Changing a minibinder against a plasmid stabilization protein

The target is a plasmid stabilization protein from Burkholderiaceae.

Target sequence: MDLKFLHEALDRLETDAGFDHDLPQAVVRAYRKRLAVFRSATSRHDLLASRSLGMTCQAGGGRCRASLIDNFALVFEIVDDDSLVTVVSINSVESEMSI

Starting binder: QKYSSKEFYEIAKKLPKPQRKFFYELFIDEDGDIEYDEKEIEMIVKWFDKVIKKLEENEIGKKLLKIMQSGNEEEFKEFFEKHPSEIYKLMRKQ

Predicted starting complex, target first:
Amino acid sequence: MDLKFLHEALDRLETDAGFDHDLPQAVVRAYRKRLAVFRSATSRHDLLASRSLGMTCQAGGGRCRASLIDNFALVFEIVDDDSLVTVVSINSVESEMSI
Amino acid sequence: QKYSSKEFYEIAKKLPKPQRKFFYELFIDEDGDIEYDEKEIEMIVKWFDKVIKKLEENEIGKKLLKIMQSGNEEEFKEFFEKHPSEIYKLMRKQ
Repeated sequence: MDLKFLHEALDRLETDAGFDHDLPQAVVRAYRKRLAVFRSATSRHDLLASRSLGMTCQAGGGRCRASLIDNFALVFEIVDDDSLVTVVSINSVESEMSI
Repeated sequence: QKYSSKEFYEIAKKLPKPQRKFFYELFIDEDGDIEYDEKEIEMIVKWFDKVIKKLEENEIGKKLLKIMQSGNEEEFKEFFEKHPSEIYKLMRKQ
């Protein structure tokens, strides 16, 4: 599926090896691994079947969450025709930090 | 759930040699653990096959393709460390 990024920093985390936005390196690597699942998936069914995502979504096709590591979560949205994933944020549960 | 290196190897044996090499470099972390299940691995590798066919359109991609065909793991790791962004940028051009 194609990706859009809500903020430029989310995009740069994937493409710029020297950029981490003060996130732990393990979180950045996990983020890139989750993006690889999004890019390779062909439908919402593929994403829901993914054990590594462990995704949950709000009712009515709202926001979805996938776990990262160290109490970080990846927030995203799937377009209704399954053509696109919008990457919304990386949240920390402990500190309420968001990008 | 993590896969052991043995389980990962059994899945990877089903792949063509070039894809196996990419697969090892992307999916094995520093501790040798694999975060993906077999279905995810197969899906990602099929997608990488499409990306590989586009590598001939880019000079950096052509160099990577030669390294992959040689099977030299050390050259691939060095290339990936110097050019990680190029692999990810090629992924976007689908």

Nothing here is measured at the bench; all structures and effects on binding are computed predictions.

The first mutant puts lysine in place of the binder's Glu35, in a loop, and arginine in place of Tyr88, in helix 5. Neither old residue has assignable contacts, because the starting design has no reliable placement on the target. With these changes, the binder is expected to bind less tightly. It too lacks a clear placement, so the start remains the incumbent, the best design so far.

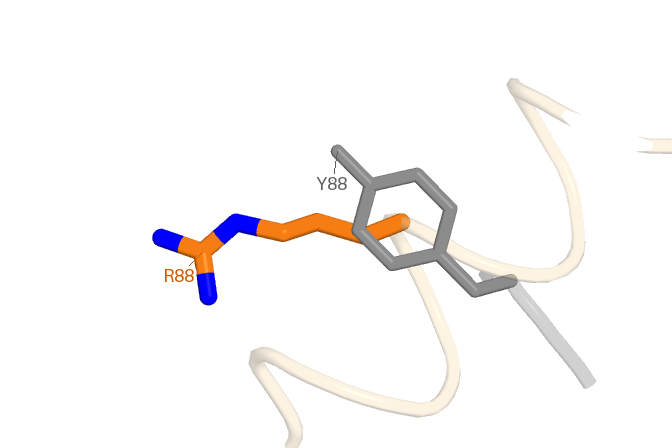
Arginine (orange) in place of Tyr88 (gray), with the old binder laid onto the new pose and no target residue (otherwise blue) near enough to draw. Dashes in these pictures mark polar contacts in a single prediction; the discussion ignores those that don't recur across predictions.

Next come aspartate in place of Glu35 and valine in place of Ser85, in helix 5, both without known partners. Predicted affinity decreases. No dependable pose emerges to explain why.

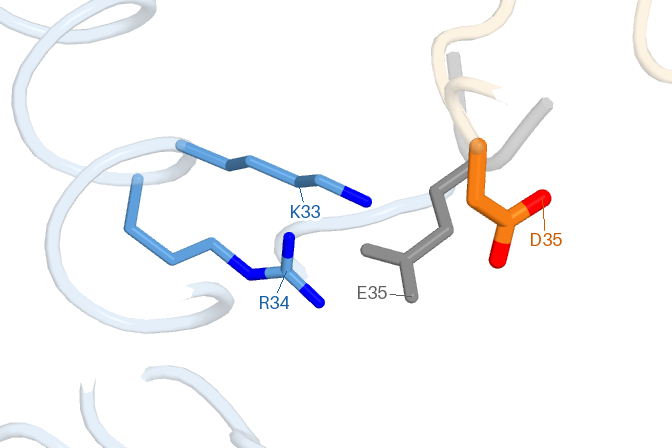
Aspartate in place of Glu35, with target Lys33 and Arg34.

Valine in place of Met91 shortens a helix 5 side chain whose contacts are also unknown. This yields a binder predicted to grip about as firmly as the incumbent. The pose stays uncertain, and methionine is kept.

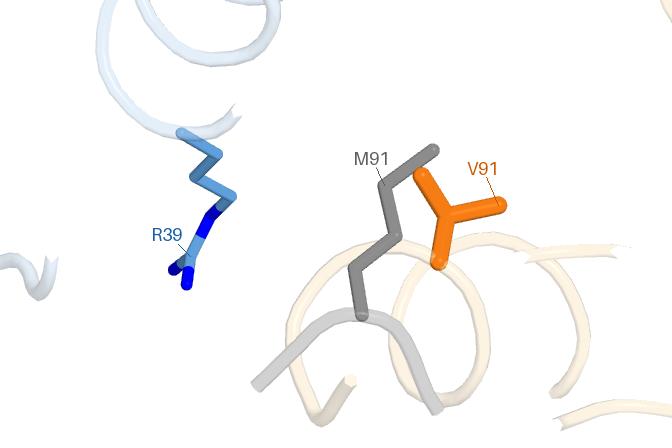
Valine in place of Met91, with target Arg39.

Alanine in place of Glu40 removes an acid from helix 3, again with no assignable partner. In this mutant, modelled recognition of the target is poorer. There are no trustworthy contacts to interpret.

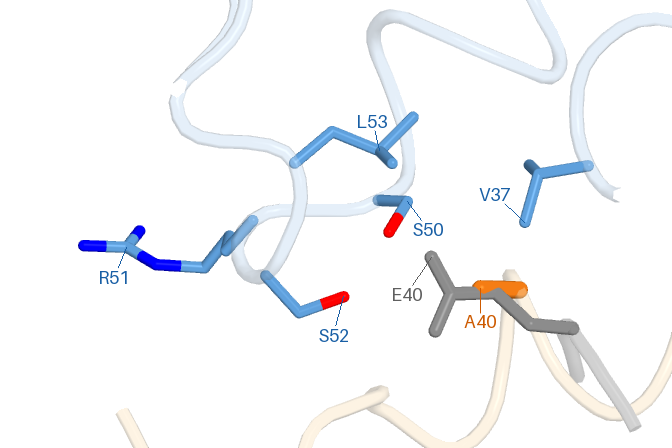
Alanine in place of Glu40, with target Val37 and Ser50 through Leu53.

Aspartate in place of Glu30 and tyrosine in place of Glu35 alter two loop positions with unresolved contacts. Computed affinity shows little departure from the incumbent's. The binder still does not settle, and neither change is kept.

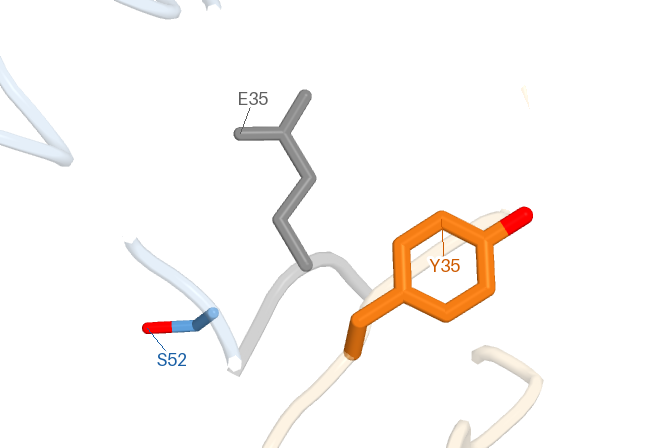
Tyrosine in place of Glu35, with target Ser52 and the old binder laid onto the new pose.

Phenylalanine in place of Glu40 exchanges the helix 3 acid for a ring. With it, the binder is expected to bind less tightly. The pose is unresolved, but losses with both small and large nonpolar residues suggest that glutamate itself is useful.

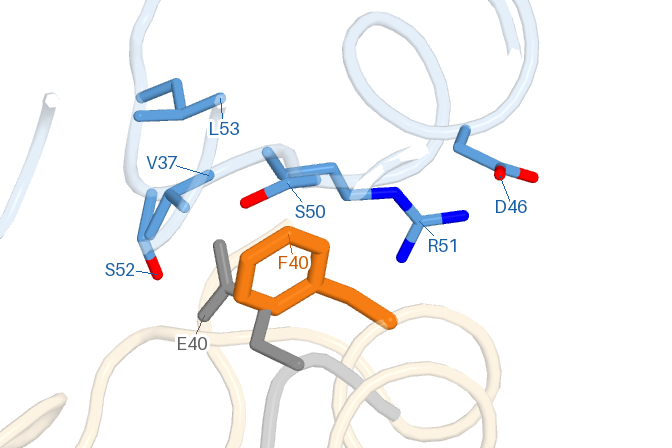
Phenylalanine in place of Glu40, with target Val37, Asp46 and Ser50 through Leu53.

Tyrosine in place of Trp47, whose partners are unknown, gives helix 3 a smaller ring bearing a hydroxyl. Predicted affinity increases, and this mutant becomes the incumbent. The binder now takes a definite pose, with Tyr47 against Arg39 and Ser40 on a target helix. Tyrosine may fit this polar surface better than bulky tryptophan.

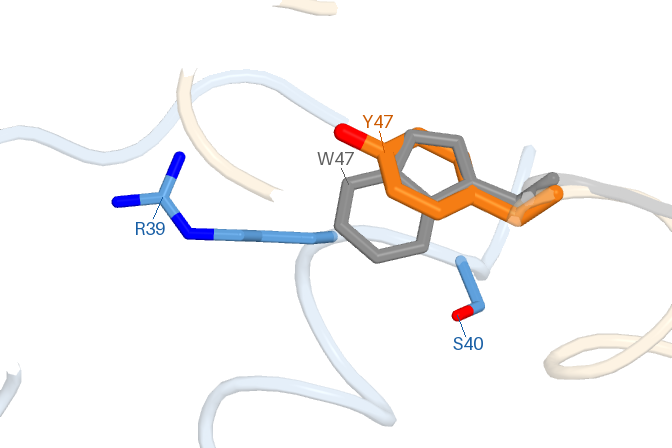
Tyrosine in place of Trp47, with target Arg39 and Ser40.

Phenylalanine in place of Tyr47 removes just the hydroxyl from the ring lying against target Arg39 and Ser40. The resulting binder is predicted to grip less firmly, and its pose becomes uncertain. The hydroxyl therefore seems to matter, although no specific hydrogen bond accounts for it.

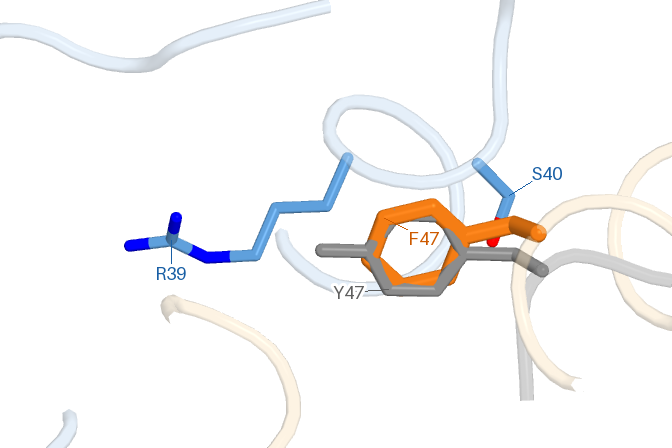
Phenylalanine in place of Tyr47, with target Arg39 and Ser40.

The next mutant has aspartate in place of Glu40 and phenylalanine in place of Arg92. In the incumbent, Glu40 hydrogen-bonds to target Ser50 and Ser52. Arg92, in helix 5, forms salt bridges with target Asp11 and Glu14 and rests against Thr15 and the like-charged Arg39. Modelled recognition is poorer, and no reliable pose remains. Aspartate may be too short to reach the serines, and phenylalanine cannot form salt bridges; either could be responsible.

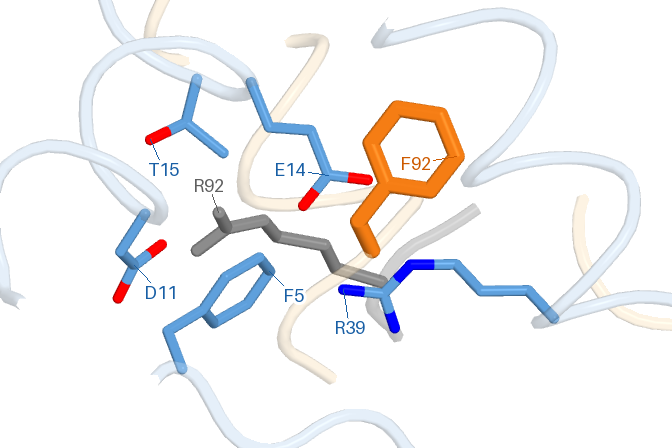
Phenylalanine in place of Arg92, with target Phe5, Asp11, Glu14, Thr15 and Arg39.

Serine in place of Asp37 changes a loop residue that leans on target Arg51. Computed affinity shows a large improvement, making this the incumbent. Ser37 keeps that contact and hydrogen-bonds to the backbone of target Ala49. Elsewhere, binder Phe27 meets target Ala36, binder Asp29 pairs with target Arg34, and binder Ile34 reaches target Ser52, while binder Glu35 and Tyr36 let go of target Lys33. Serine can donate a hydrogen bond, which charged aspartate cannot, and this plausibly reseats the whole loop.

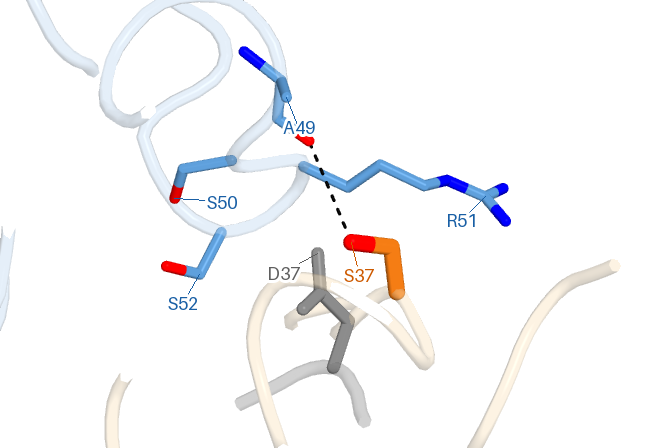
Serine in place of Asp37, with target Ala49 through Ser52.

Aspartate in place of Gly32 comes together with glutamate in place of Pro84. The loop glycine grazes target Ile69, and the helix 5 proline sits against target Ala17. With both changes, the binder is expected to bind more tightly, and both are carried forward. Asp32 finds no steady partner, whereas Glu84 keeps the Ala17 contact and adds a salt bridge to target Arg32. Binder Tyr88 shifts from target Glu14 to Thr15, and binder Gln94 hydrogen-bonds to target Asp2. The new charge pair is a likely contributor, though neither change is tested alone.

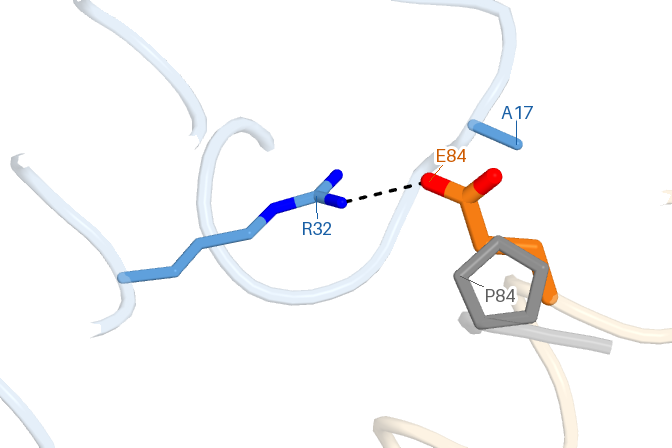
Glutamate in place of Pro84, with target Ala17 and Arg32.

Histidine in place of Tyr47 and lysine in place of Tyr88 replace two rings, the first touching target Arg39 and Ser40, the second target Thr15 and Arg32. Predicted affinity falls sharply, and the binder loses its defined pose. Histidine offers less packing surface, and lysine may be repelled by target Arg32, but their effects cannot be separated.

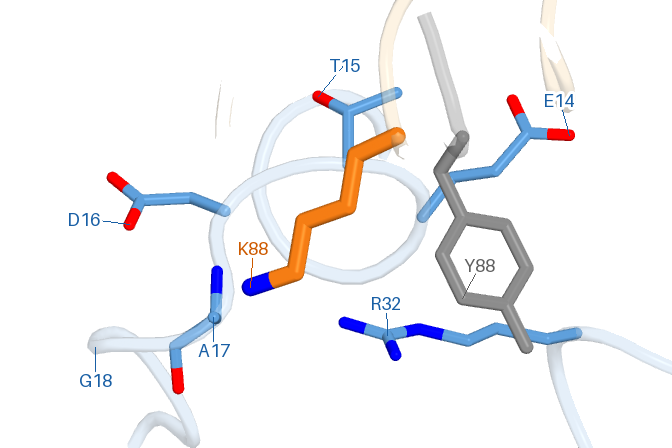
Lysine in place of Tyr88, laid onto the earlier pose, with target Glu14 through Gly18 and Arg32.

Leucine in place of Lys2 alters a residue near the binder's N-terminus that has no lasting target contact. This yields a binder predicted to grip less firmly. Leu2 reaches target Arg51, but binder Gln94 loses its hydrogen bond to target Asp2. An added contact, it seems, need not repay what is lost elsewhere.

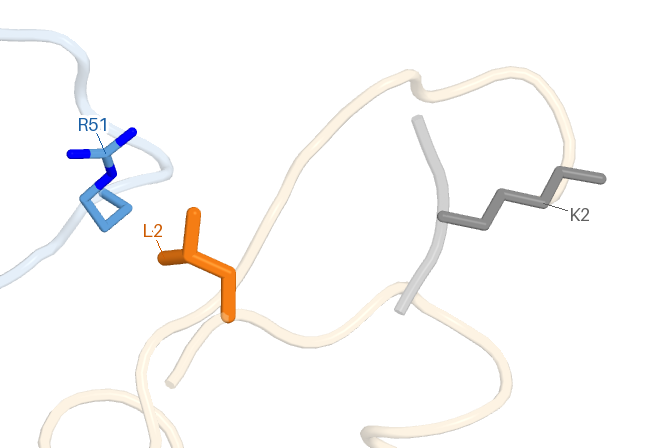
Leucine in place of Lys2, with target Arg51 and the old binder laid onto the new pose.

Glutamine in place of Leu26, in helix 2, is paired with lysine in place of Arg92. The leucine brushes target Lys33; the arginine bridges target Asp11 and Glu14 and lies against Thr15 and Arg39. Modelled recognition is far poorer. Gln26 still brushes Lys33, but Lys92 keeps only the Asp11 bridge. Binder Phe27 and Asp32 gain contacts with target Lys33, while binder Ile28, Asp29 and Tyr88 lose theirs with target Lys33, Arg34 and Arg32, respectively. Arginine's broad tip may span two acids better than lysine's, though the glutamine could also contribute.

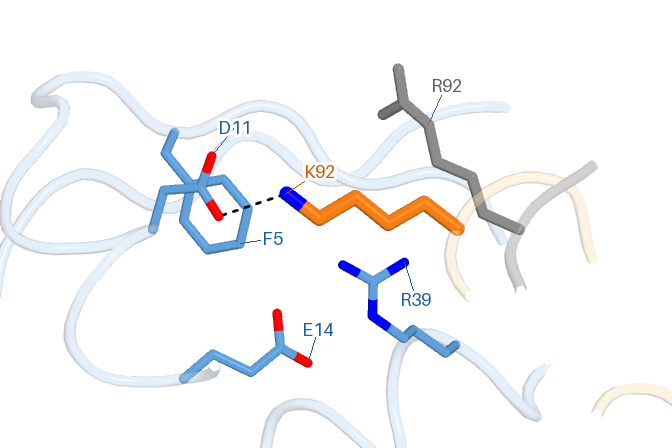
Lysine in place of Arg92, with target Phe5, Asp11, Glu14 and Arg39 and the old binder laid onto the new pose.

Alanine in place of Ile34 trims a loop side chain resting on target Ser52. Computed affinity declines from the incumbent's. Ala34 makes no steady contact, although binder Glu40 gains a hydrogen bond to target Ser50. A methyl group is probably too small to fill the space.

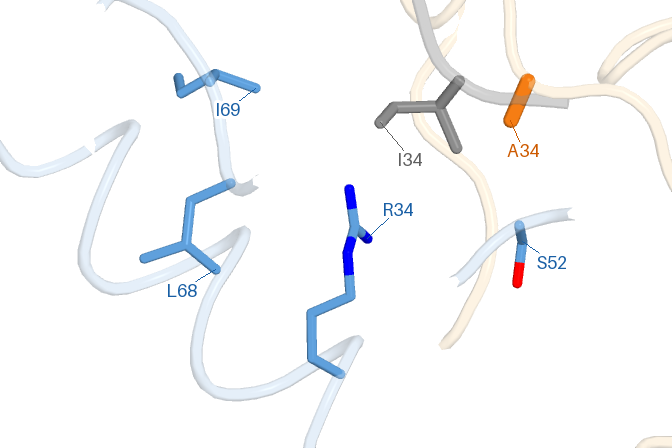
Alanine in place of Ile34, with target Arg34, Ser52, Leu68 and Ile69.

Arginine in place of Pro18 changes a helix 2 position with no stable target contact. With it, the binder is expected to bind much less tightly. Arg18 finds no partner either, yet binder Ile28, Asp29 and Gln94 lose their links to target Lys33, Arg34 and Asp2, respectively. The effect looks indirect, perhaps because proline helps set the binder's shape.

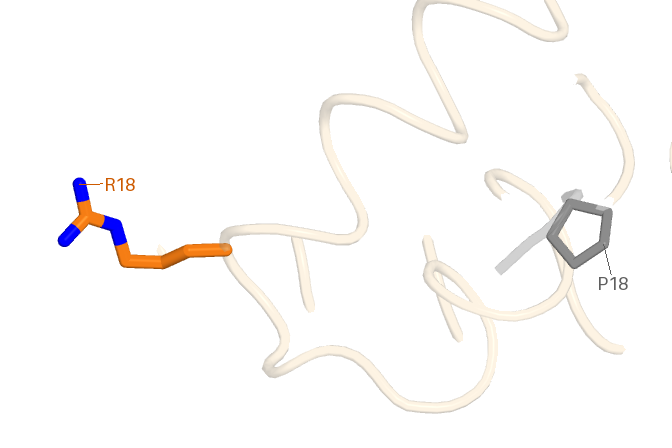
Arginine in place of Pro18, with the old binder laid onto the new pose and no target residue near enough to draw.

Valine in place of Glu35 is combined with phenylalanine in place of Lys39. Glu35 shares a backbone-to-backbone hydrogen bond with target Ser52, while Lys39, in helix 3, has no regular partner. Predicted affinity increases, and this mutant becomes the incumbent. Val35 keeps the backbone bond and settles against target Arg51, and Phe39 covers target Asp46 and Ala49. Binder Asp29 trades target Arg34 for Arg29, which binder Asp31 also engages. Binder Asp32 takes up target Arg34, and binder Ile28 loses its bond to target Lys33. Added nonpolar packing and rearranged salt bridges may both help, and neither change can be credited alone.

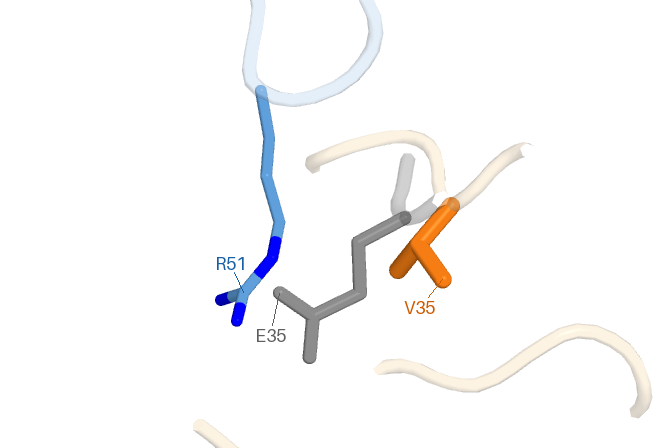
Valine in place of Glu35, with target Arg51.

Alanine in place of Ile34 returns in this new setting, where the isoleucine touches both Arg34 and Ser52 of the target. The resulting binder is predicted to grip less firmly. Ala34 holds neither contact. Binder Asp29 and Asp31 release target Arg29, Asp29 also leaves target Lys33 for Arg34, and binder Ile28 regains its bond to Lys33. Isoleucine's bulk probably helps to position the loop.

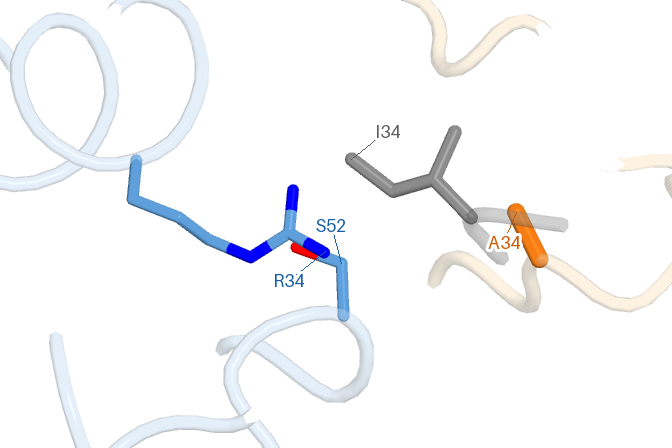
Alanine in place of Ile34, with target Arg34 and Ser52.

The best design overall is the incumbent carrying Asp32, Val35, Ser37, Phe39, Tyr47 and Glu84. It has a confidently modelled interface and is predicted to bind far better than the start.

Final binder: QKYSSKEFYEIAKKLPKPQRKFFYELFIDEDDDIVYSEFEIEMIVKYFDKVIKKLEENEIGKKLLKIMQSGNEEEFKEFFEKHESEIYKLMRKQ

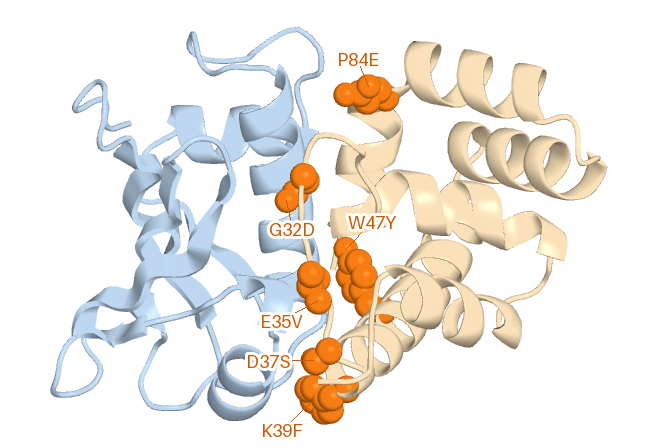
The final complex, with the target pale blue, the binder pale orange and side chains that differ from the start as orange spheres.

Against this target, the predictions favor a binder that fits closely along target Ala49 through Ser52. On the binder, that means a small hydrogen-bond donor at 37, a bulky aliphatic side chain at 34 and glutamate at 40, with valine at 35 and phenylalanine at 39 favored as a pair. Position 47 prefers tyrosine to tryptophan or phenylalanine, where it meets target Arg39 and Ser40.

Around this center, the predictions favor complementary charges: binder acids at 29, 31 and 32 facing target Arg29, Lys33 and Arg34, glutamate at 84 facing target Arg32, and arginine at 92 spanning target Asp11 and Glu14. They argue against shrinking binder Ile34, making Glu40 nonpolar, or putting leucine at 2 or arginine at 18, even though the original residues at those last two positions make no steady target contact. They also suggest keeping binder Tyr88 and Arg92, although each is only ever replaced alongside another change.